Researcher: This site mixes greasy helical surfaces with charged and polar side chains, so a binder has to cover the former without stranding the latter away from water. The target is a coil containing protein from Mukerjeevirus, and the binder is a 64-residue minibinder with two helices.

Target: MINWIRKYFHQRKLDRTNIAMHELMHIAHTCRTNLIRYQEMIEEGTSISTIRAISRQEDTDLGRTIAKHMCVLHGSDSAVMRESRKYLHNIINQAEAELGRPLHPALKTF

Starting binder: MSDKPMTKKQRRVTLKAVKEAIALVDYIRKNSDDPVAGTILIYQVQLVVSPVFDALEKAGEEEN

Backbone model:
Amino acid sequence: MINWIRKYFHQRKLDRTNIAMHELMHIAHTCRTNLIRYQEMIEEGTSISTIRAISRQEDTDLGRTIAKHMCVLHGSDSAVMRESRKYLHNIINQAEAELGRPLHPALKTF
Amino acid sequence: MSDKPMTKKQRRVTLKAVKEAIALVDYIRKNSDDPVAGTILIYQVQLVVSPVFDALEKAGEEEN
């Protein structure tokens, strides 16, 4: 009985984690789609103020969704965010090495 | 508020920044072994593009 109950709640936690990871991968796709959309708007001559307004709204909406799922996966502990930031910096450094040039400095400030 | 078209230089710089952001997103998706951290990186890449738009709009307003 008790092992049954622990297994059930463990499986439910795994299921919620899998849903959160799936939603995060969808967010990554949405971010890429947004960047392509901004590229297209620039090429079509859309004003910078219009592109800025759209990008700010998308950043806000995506940020809320990311924060929601981060609480499911990692909690809101600042130690978890600090370790995640170190990992992200390593990925950025690898990308700069492969591209052979520095990326925008703001990518290193989170 | 003035809705000026971008100058030739502004368009070139802005387009370069967006194309570099897309390339970085593609690199992260291909090379990240932690999909949570990879997604956070990709979101941060998108966030960086907004400050570029802000800087370009502000520079245009100061010319007026």
């Amino acid at each position: 009985m008790i092992n049954w109950i622990r297994k059930y709640f463990h499986q439910r936690k795994l299921d919620r984690t899998n849903i959160a990871m799936h939603e995060l991968m969808h967010i990554a796709h949405t971010c890429r789609t947004n960047l392509i959309r901004y590229q297209e708007m620039i090429e079509e001559g859309t004003s910078i103020s219009t592109i800025r307004a759209i990008s700010r709204q998308e950043d806000t909406d995506l940020g809320r969704t990311i924060a929601k799922h981060m609480c499911v996966l990692h909690g809101s502990d600042s130690a978890v965010m600090r370790e995640s930031r170190k990992y992200l910096h390593n990925i950025i450094n690898q990308a700069e090495a492969e591209l052979g040039r520095p990326l925008h400095p703001a990518l290193k400030t989170f | 508020m003035s809705d000026k078209p971008m100058t030739k230089k502004q368009r070139r710089v802005t387009l370069k920044a967006v194309k570099e952001a897309i390339a970085l997103v593609d690199y992260i998706r291909k090379n990240s072994d932690d999909p949570v951290a990879g997604t956070i990186l990709i979101y941060q890449v998108q966030l960086v593009v907004s400050p570029v738009f802000d800087a370009l709009e502000k520079a245009g307003e100061e010319e007026n």

Modeller: Every structure and binding effect discussed here is computed, not measured.

Researcher: What does Y27F do in the binder's first helix?

Modeller: Predicted affinity holds steady, so the start remains the baseline. Phe27 keeps tyrosine's contacts with target Gln94, Ala95 and Glu98 and adds Ile91. The hydroxyl's hydrogen bond to Glu98 seems dispensable.

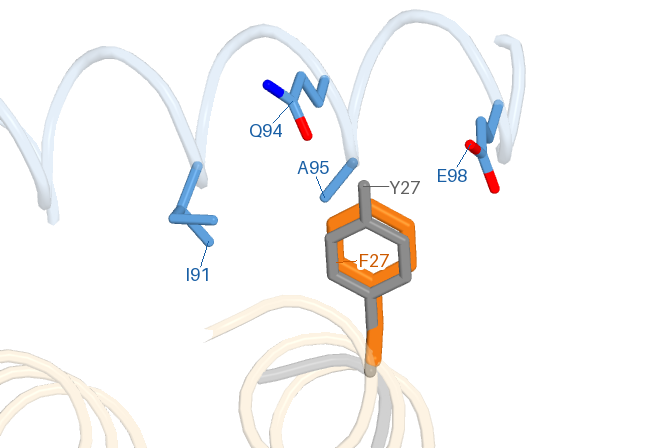
Y27F beside target Ile91, Gln94, Ala95 and Glu98, with the old side chain gray, the new one orange and target residues blue. Here and below, any dashes link polar atoms that lie close in one sampled model; the description keeps to bonds found in a majority of the models.

Researcher: And T39F with S50H, in the second helix?

Modeller: The pair is predicted to weaken binding. Phe39 cannot make threonine's hydrogen bond to the target's Leu24 backbone, and His50 keeps serine's bond to target Asp59 but loses that to Ser55. The binder also shifts, and either edit could be responsible.

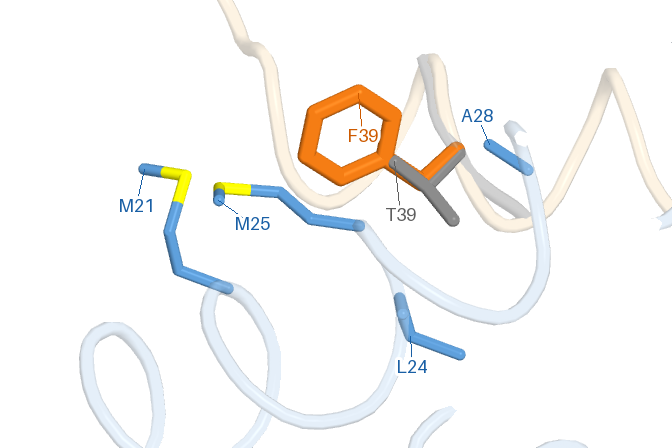
T39F near target Met21, Leu24, Met25 and Ala28, with the old binder overlaid on the new pose.

Researcher: What about A37G and L56A, toward opposite ends of that helix?

Modeller: Predicted affinity rises sharply, and this design becomes the baseline. Ala37 lay against target Tyr87, whereas Gly37 grazes Gly75 and Met81. Leu56 skimmed target Ile48, whereas Ala56 rests on Leu99. The binder resettles, bringing its Lys9 and Val13 against target Glu98. Smaller side chains may allow a better seating, though neither edit can take the credit alone.

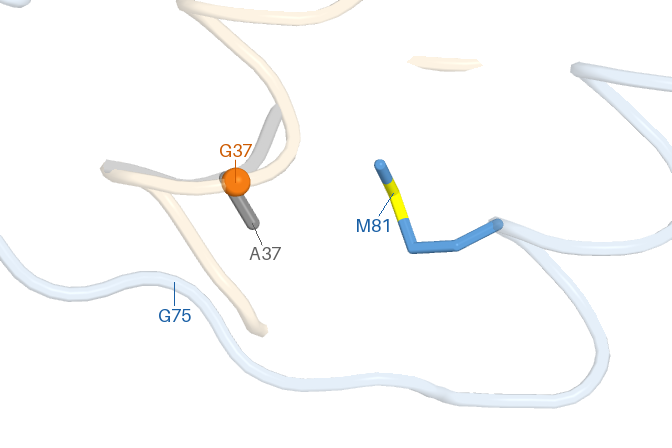
A37G near target Gly75 and Met81, with the old binder overlaid on the new pose.

Researcher: How does I28V fare, late in the first helix?

Modeller: It leaves predicted binding about the same and is not kept. Isoleucine leans on target Ser84, which the shorter valine hardly reaches, suggesting that contact matters little.

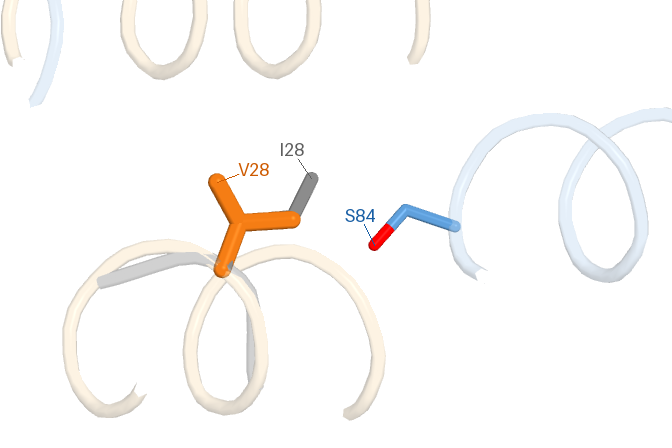
I28V beside target Ser84.

Researcher: T14V and V45I, one in each helix?

Modeller: No real change is predicted, so the baseline stands. Val14 meets target Ile42 and Ile48, which threonine only brushed, while Ile45 sits on target Leu88 as valine did.

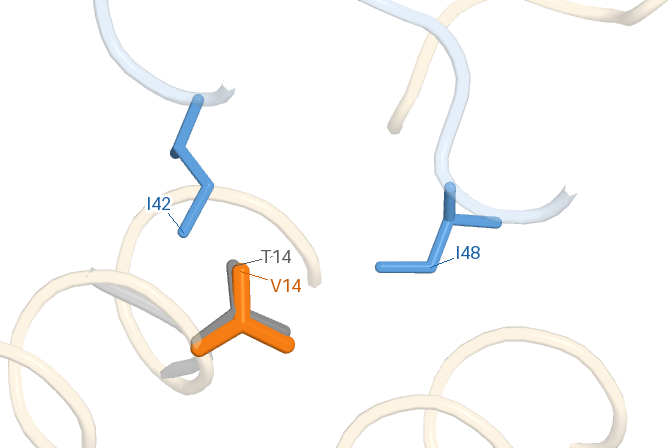
T14V beside target Ile42 and Ile48.

Researcher: What follows from Q44N with K58E in the second helix?

Modeller: Predicted affinity falls. Shortening binder Gln44 trades contact with target Phe110 for a hydrogen bond to Ser84. Lys58 lay along target Arg101, but Glu58 finds no stable partner. The binder's Lys9 and Val13 also leave target Glu98, so the cost may be spread out.

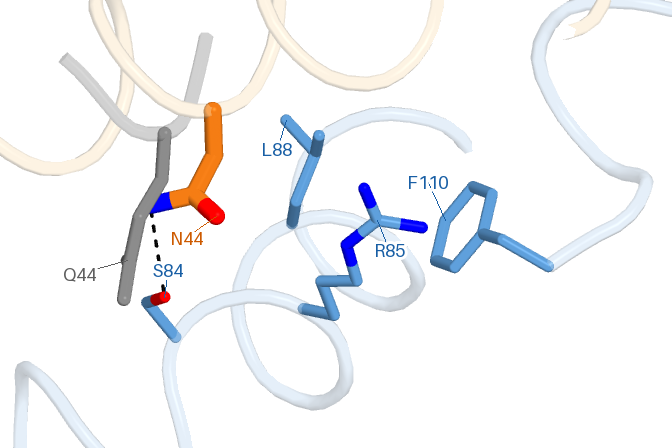
Q44N among target Ser84, Arg85, Leu88 and Phe110.

Researcher: And L15S in the first helix?

Modeller: Modelled binding is essentially unchanged, and leucine stays. It covers target Gln39, Ile42 and Glu43, while serine just hydrogen-bonds to Gln39. This partly polar patch appears to accept either chemistry.

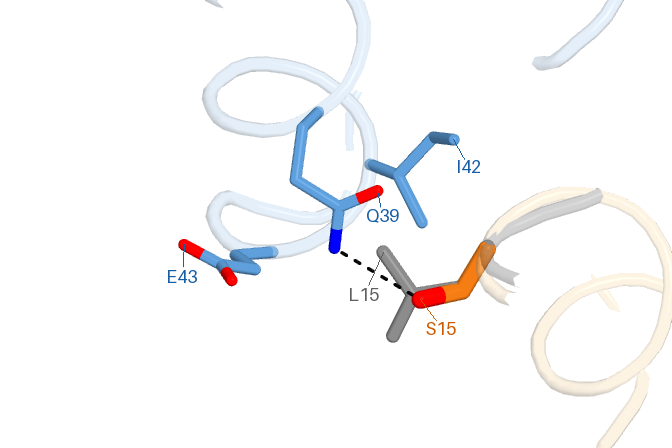
L15S near target Gln39, Ile42 and Glu43.

Researcher: Suppose M6F in the opening loop comes with V48Y in the second helix?

Modeller: Together they are predicted to weaken binding. Phe6 keeps methionine's contacts with target Ile42 and Ile48 and adds Ser47 and Ile51. Tyr48 adds target Leu107 to valine's Leu88, Ile92 and Phe110. A bulky ring with a hydroxyl may fit that oily pocket poorly, but its effect is not isolated.

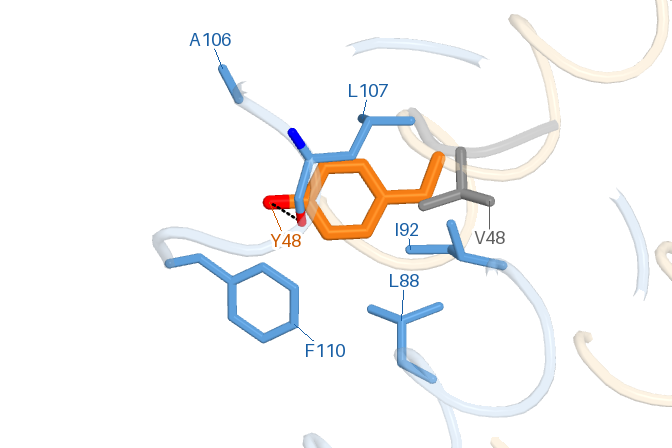
V48Y among target Leu88, Ile92, Ala106, Leu107 and Phe110.

Researcher: What of Q46Y, midway along the second helix?

Modeller: Predicted affinity stays level, so glutamine remains. Tyrosine reaches further, to target Leu35, Tyr38 and Leu62, and retains the hydrogen bond to Asp59's neighbour across the site, Asn34. It gains one to Tyr38, but binder positions 46 and 50 both lose theirs to target Asp59, perhaps cancelling the gain.

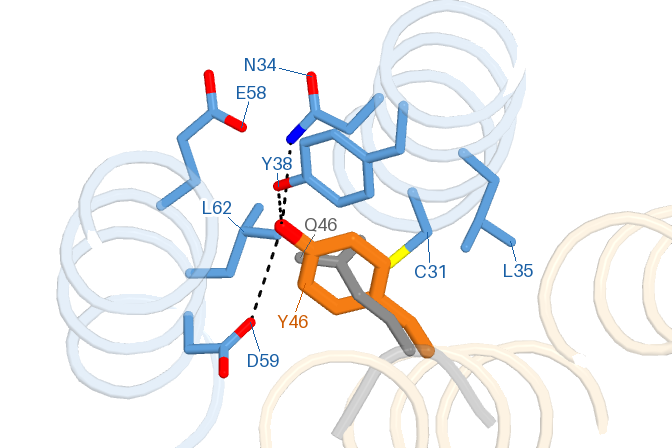
Q46Y among target Cys31, Asn34, Leu35, Tyr38, Glu58, Asp59 and Leu62.

Researcher: K19H in the first helix, plus I42F in the second?

Modeller: That lowers predicted affinity. His19 largely loses lysine's contact with target Gln39, and binder Phe42 meets the same target Ala28 and Cys31 as isoleucine. Binder Gln46 comes off Cys31, which might reflect crowding by the ring, although either edit could carry the cost.

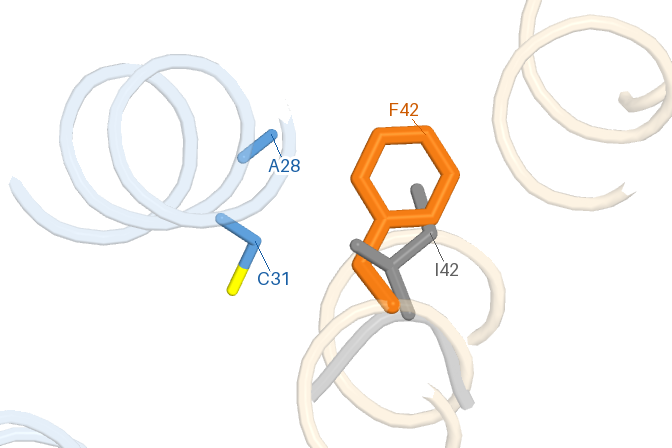
I42F beside target Ala28 and Cys31.

Researcher: What happens with P51G, within the second helix?

Modeller: It is predicted to strengthen binding and joins the baseline. Proline pressed on target Leu107, while glycine only skims it and Leu103. Binder Val48 now reaches Leu107. Removing proline's rigid ring may let the helix settle, since glycine itself offers little contact.

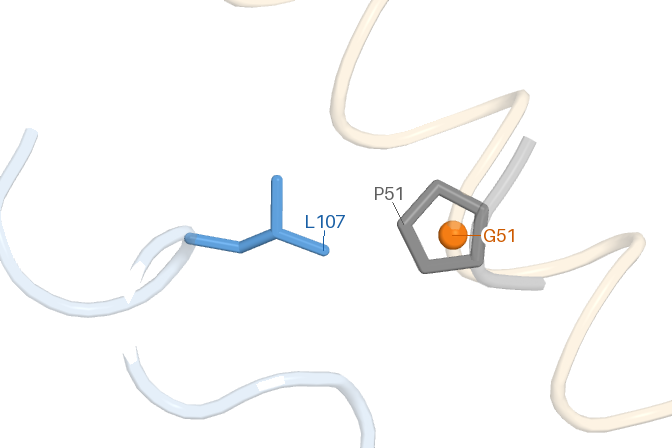
P51G beside target Leu107.

Researcher: And L41A with Q44L, in the same helix?

Modeller: Predicted binding weakens. Leu41 spans target Met81, Ser84 and Arg85, whereas alanine scarcely reaches Met81. Leu44 touches target Phe110 as glutamine did. The lost packing at binder position 41 is a plausible cause, though the edits come together.

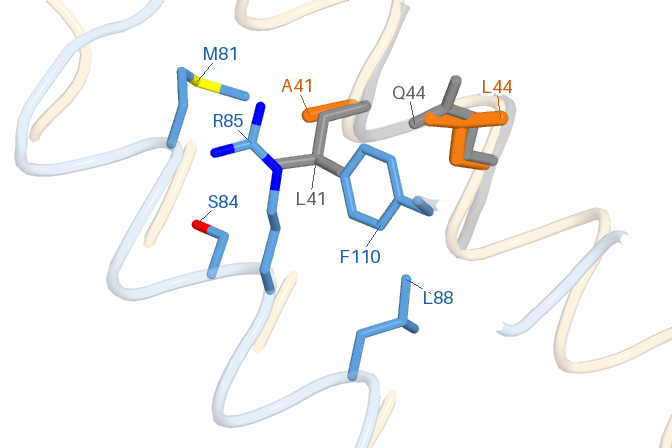
L41A and Q44L near target Met81, Ser84, Arg85, Leu88 and Phe110.

Researcher: How about D34L, in the loop between the helices?

Modeller: The prediction is a tie, and aspartate stays. Leucine gives up hydrogen bonds to target Ser76 and contact with Gly75, merely brushing Met25. Those bonds may be worth little in competition with water.

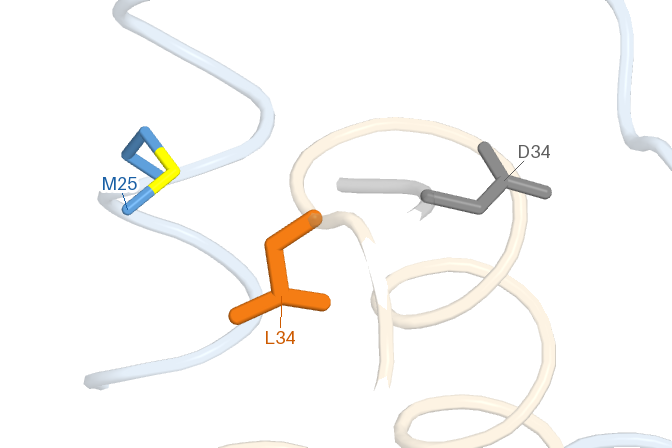
D34L near target Met25, with the old binder overlaid on the new pose.

Researcher: L15Y in the first helix with Y43V in the second?

Modeller: Predicted affinity hardly moves, and neither is kept. Tyr15 adds a hydrogen bond to target Glu43. Val43 retains only target Ile66 from tyrosine's broad contact, losing Cys31, Asp59, Leu62 and Gly63. The contacts don't explain why so large a loss is tolerated.

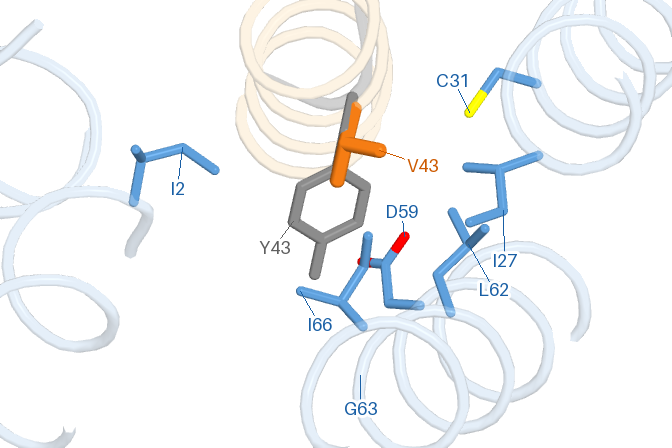
Y43V among target Ile2, Ile27, Cys31, Asp59, Leu62, Gly63 and Ile66.

Researcher: What do V48I and A55L do to the second helix?

Modeller: They make no clear difference to predicted binding, so the baseline holds. Ile48 stays in valine's pocket, exchanging target Phe110 for Leu103. Leu55 adds target Leu99 and Pro102 to alanine's Arg101 and Leu103.

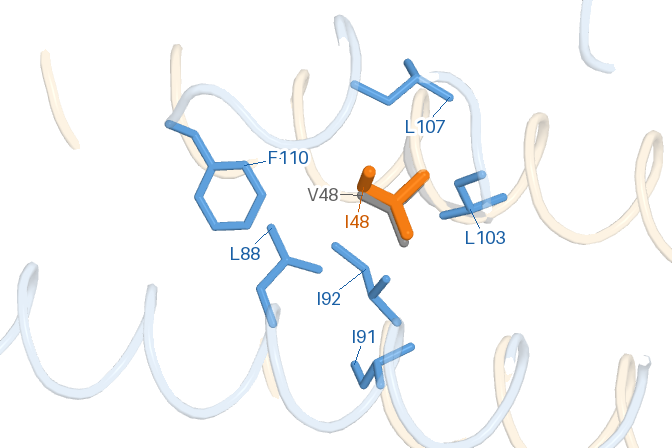
V48I among target Leu88, Ile91, Ile92, Leu103, Leu107 and Phe110.

Researcher: And I40P with A56L, also in that helix?

Modeller: Expected affinity is much the same, and neither carries forward. Pro40 contacts target Leu73 in place of Met70, and Leu56 adds target Ile48 while keeping Leu99. Tolerating leucine's return hints that Gly37 mattered more in the earlier pair, but the other edits cloud that comparison.

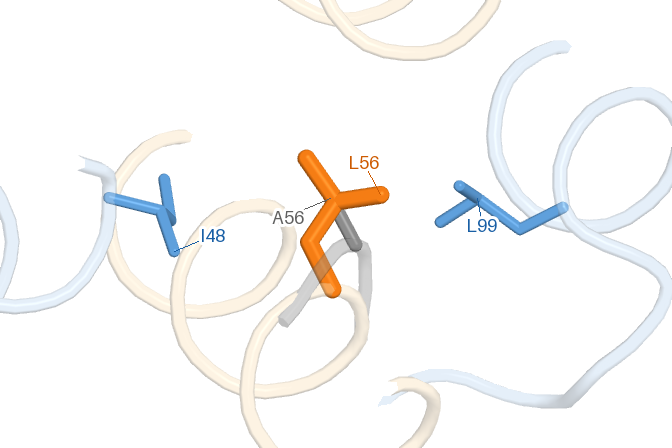
A56L beside target Ile48 and Leu99.

Researcher: What about D26W in the first helix?

Modeller: It is predicted to be neutral and is set aside. Aspartate's salt bridge to target Arg32 disappears, and tryptophan makes no lasting contact, so that charge pair seems to contribute little.

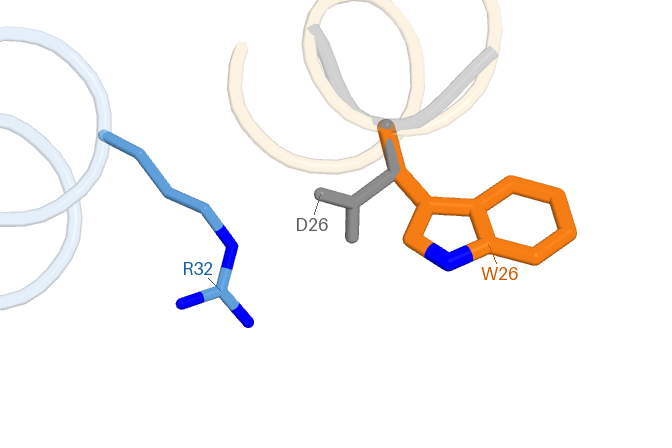
D26W near target Arg32.

Researcher: And T14A, earlier in that helix?

Modeller: Predicted affinity is unmoved, so threonine stays. Both side chains only graze target Ile42 and Ile48, leaving little to lose.

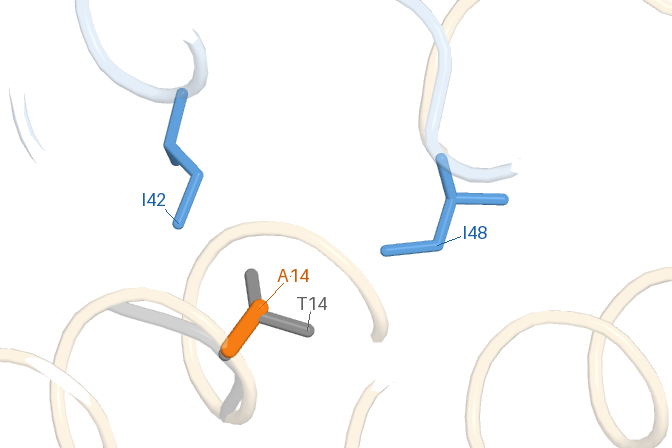
T14A near target Ile42 and Ile48.

Researcher: Which design comes out best overall?

Modeller: The one carrying A37G, P51G and L56A, which is predicted to bind far more strongly than the start.

Its sequence: MSDKPMTKKQRRVTLKAVKEAIALVDYIRKNSDDPVGGTILIYQVQLVVSGVFDAAEKAGEEEN

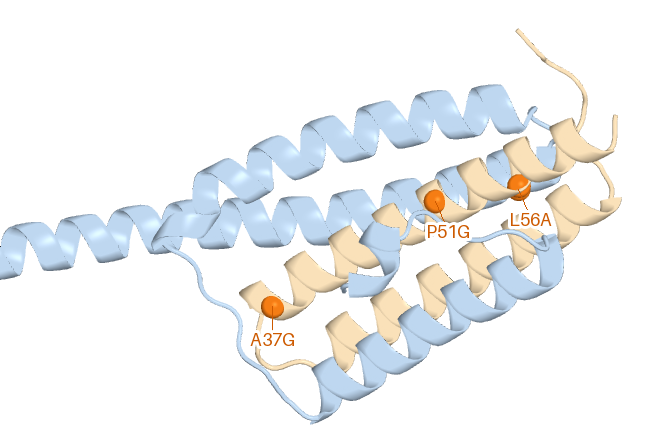
The final complex, with the target pale blue, the binder pale orange and side chains that differ from the start as orange spheres.

Researcher: So what does this target want from a binder?

Modeller: The predictions favor a closely seated second helix, with glycine at binder positions 37 and 51 and aliphatic side chains doing much of the packing. Binder Leu41 covers target Met81, binder Ile42 meets target Ala28 and Cys31, and valine or isoleucine at 48 fits against target Leu88 and Ile92. From the first helix, Ile22 and Leu24 cover target Leu35 and Leu88 respectively.

The favored design also keeps small polar Thr39 and Ser50, and long Gln44 and Lys58. Its Gln46 and Ser50 hydrogen-bond to target Asp59. Its Tyr43 and Phe53 make broad contacts, though Tyr43 appears replaceable alongside L15Y. Binder positions 14, 15, 26, 28 and 34 look tolerant.

The warnings all come from paired edits, but they argue against aromatic rings at binder positions 39, 42 and 48, and against shortening Leu41 or Gln44. Here the predictions reward making room at the right places more than adding bulk.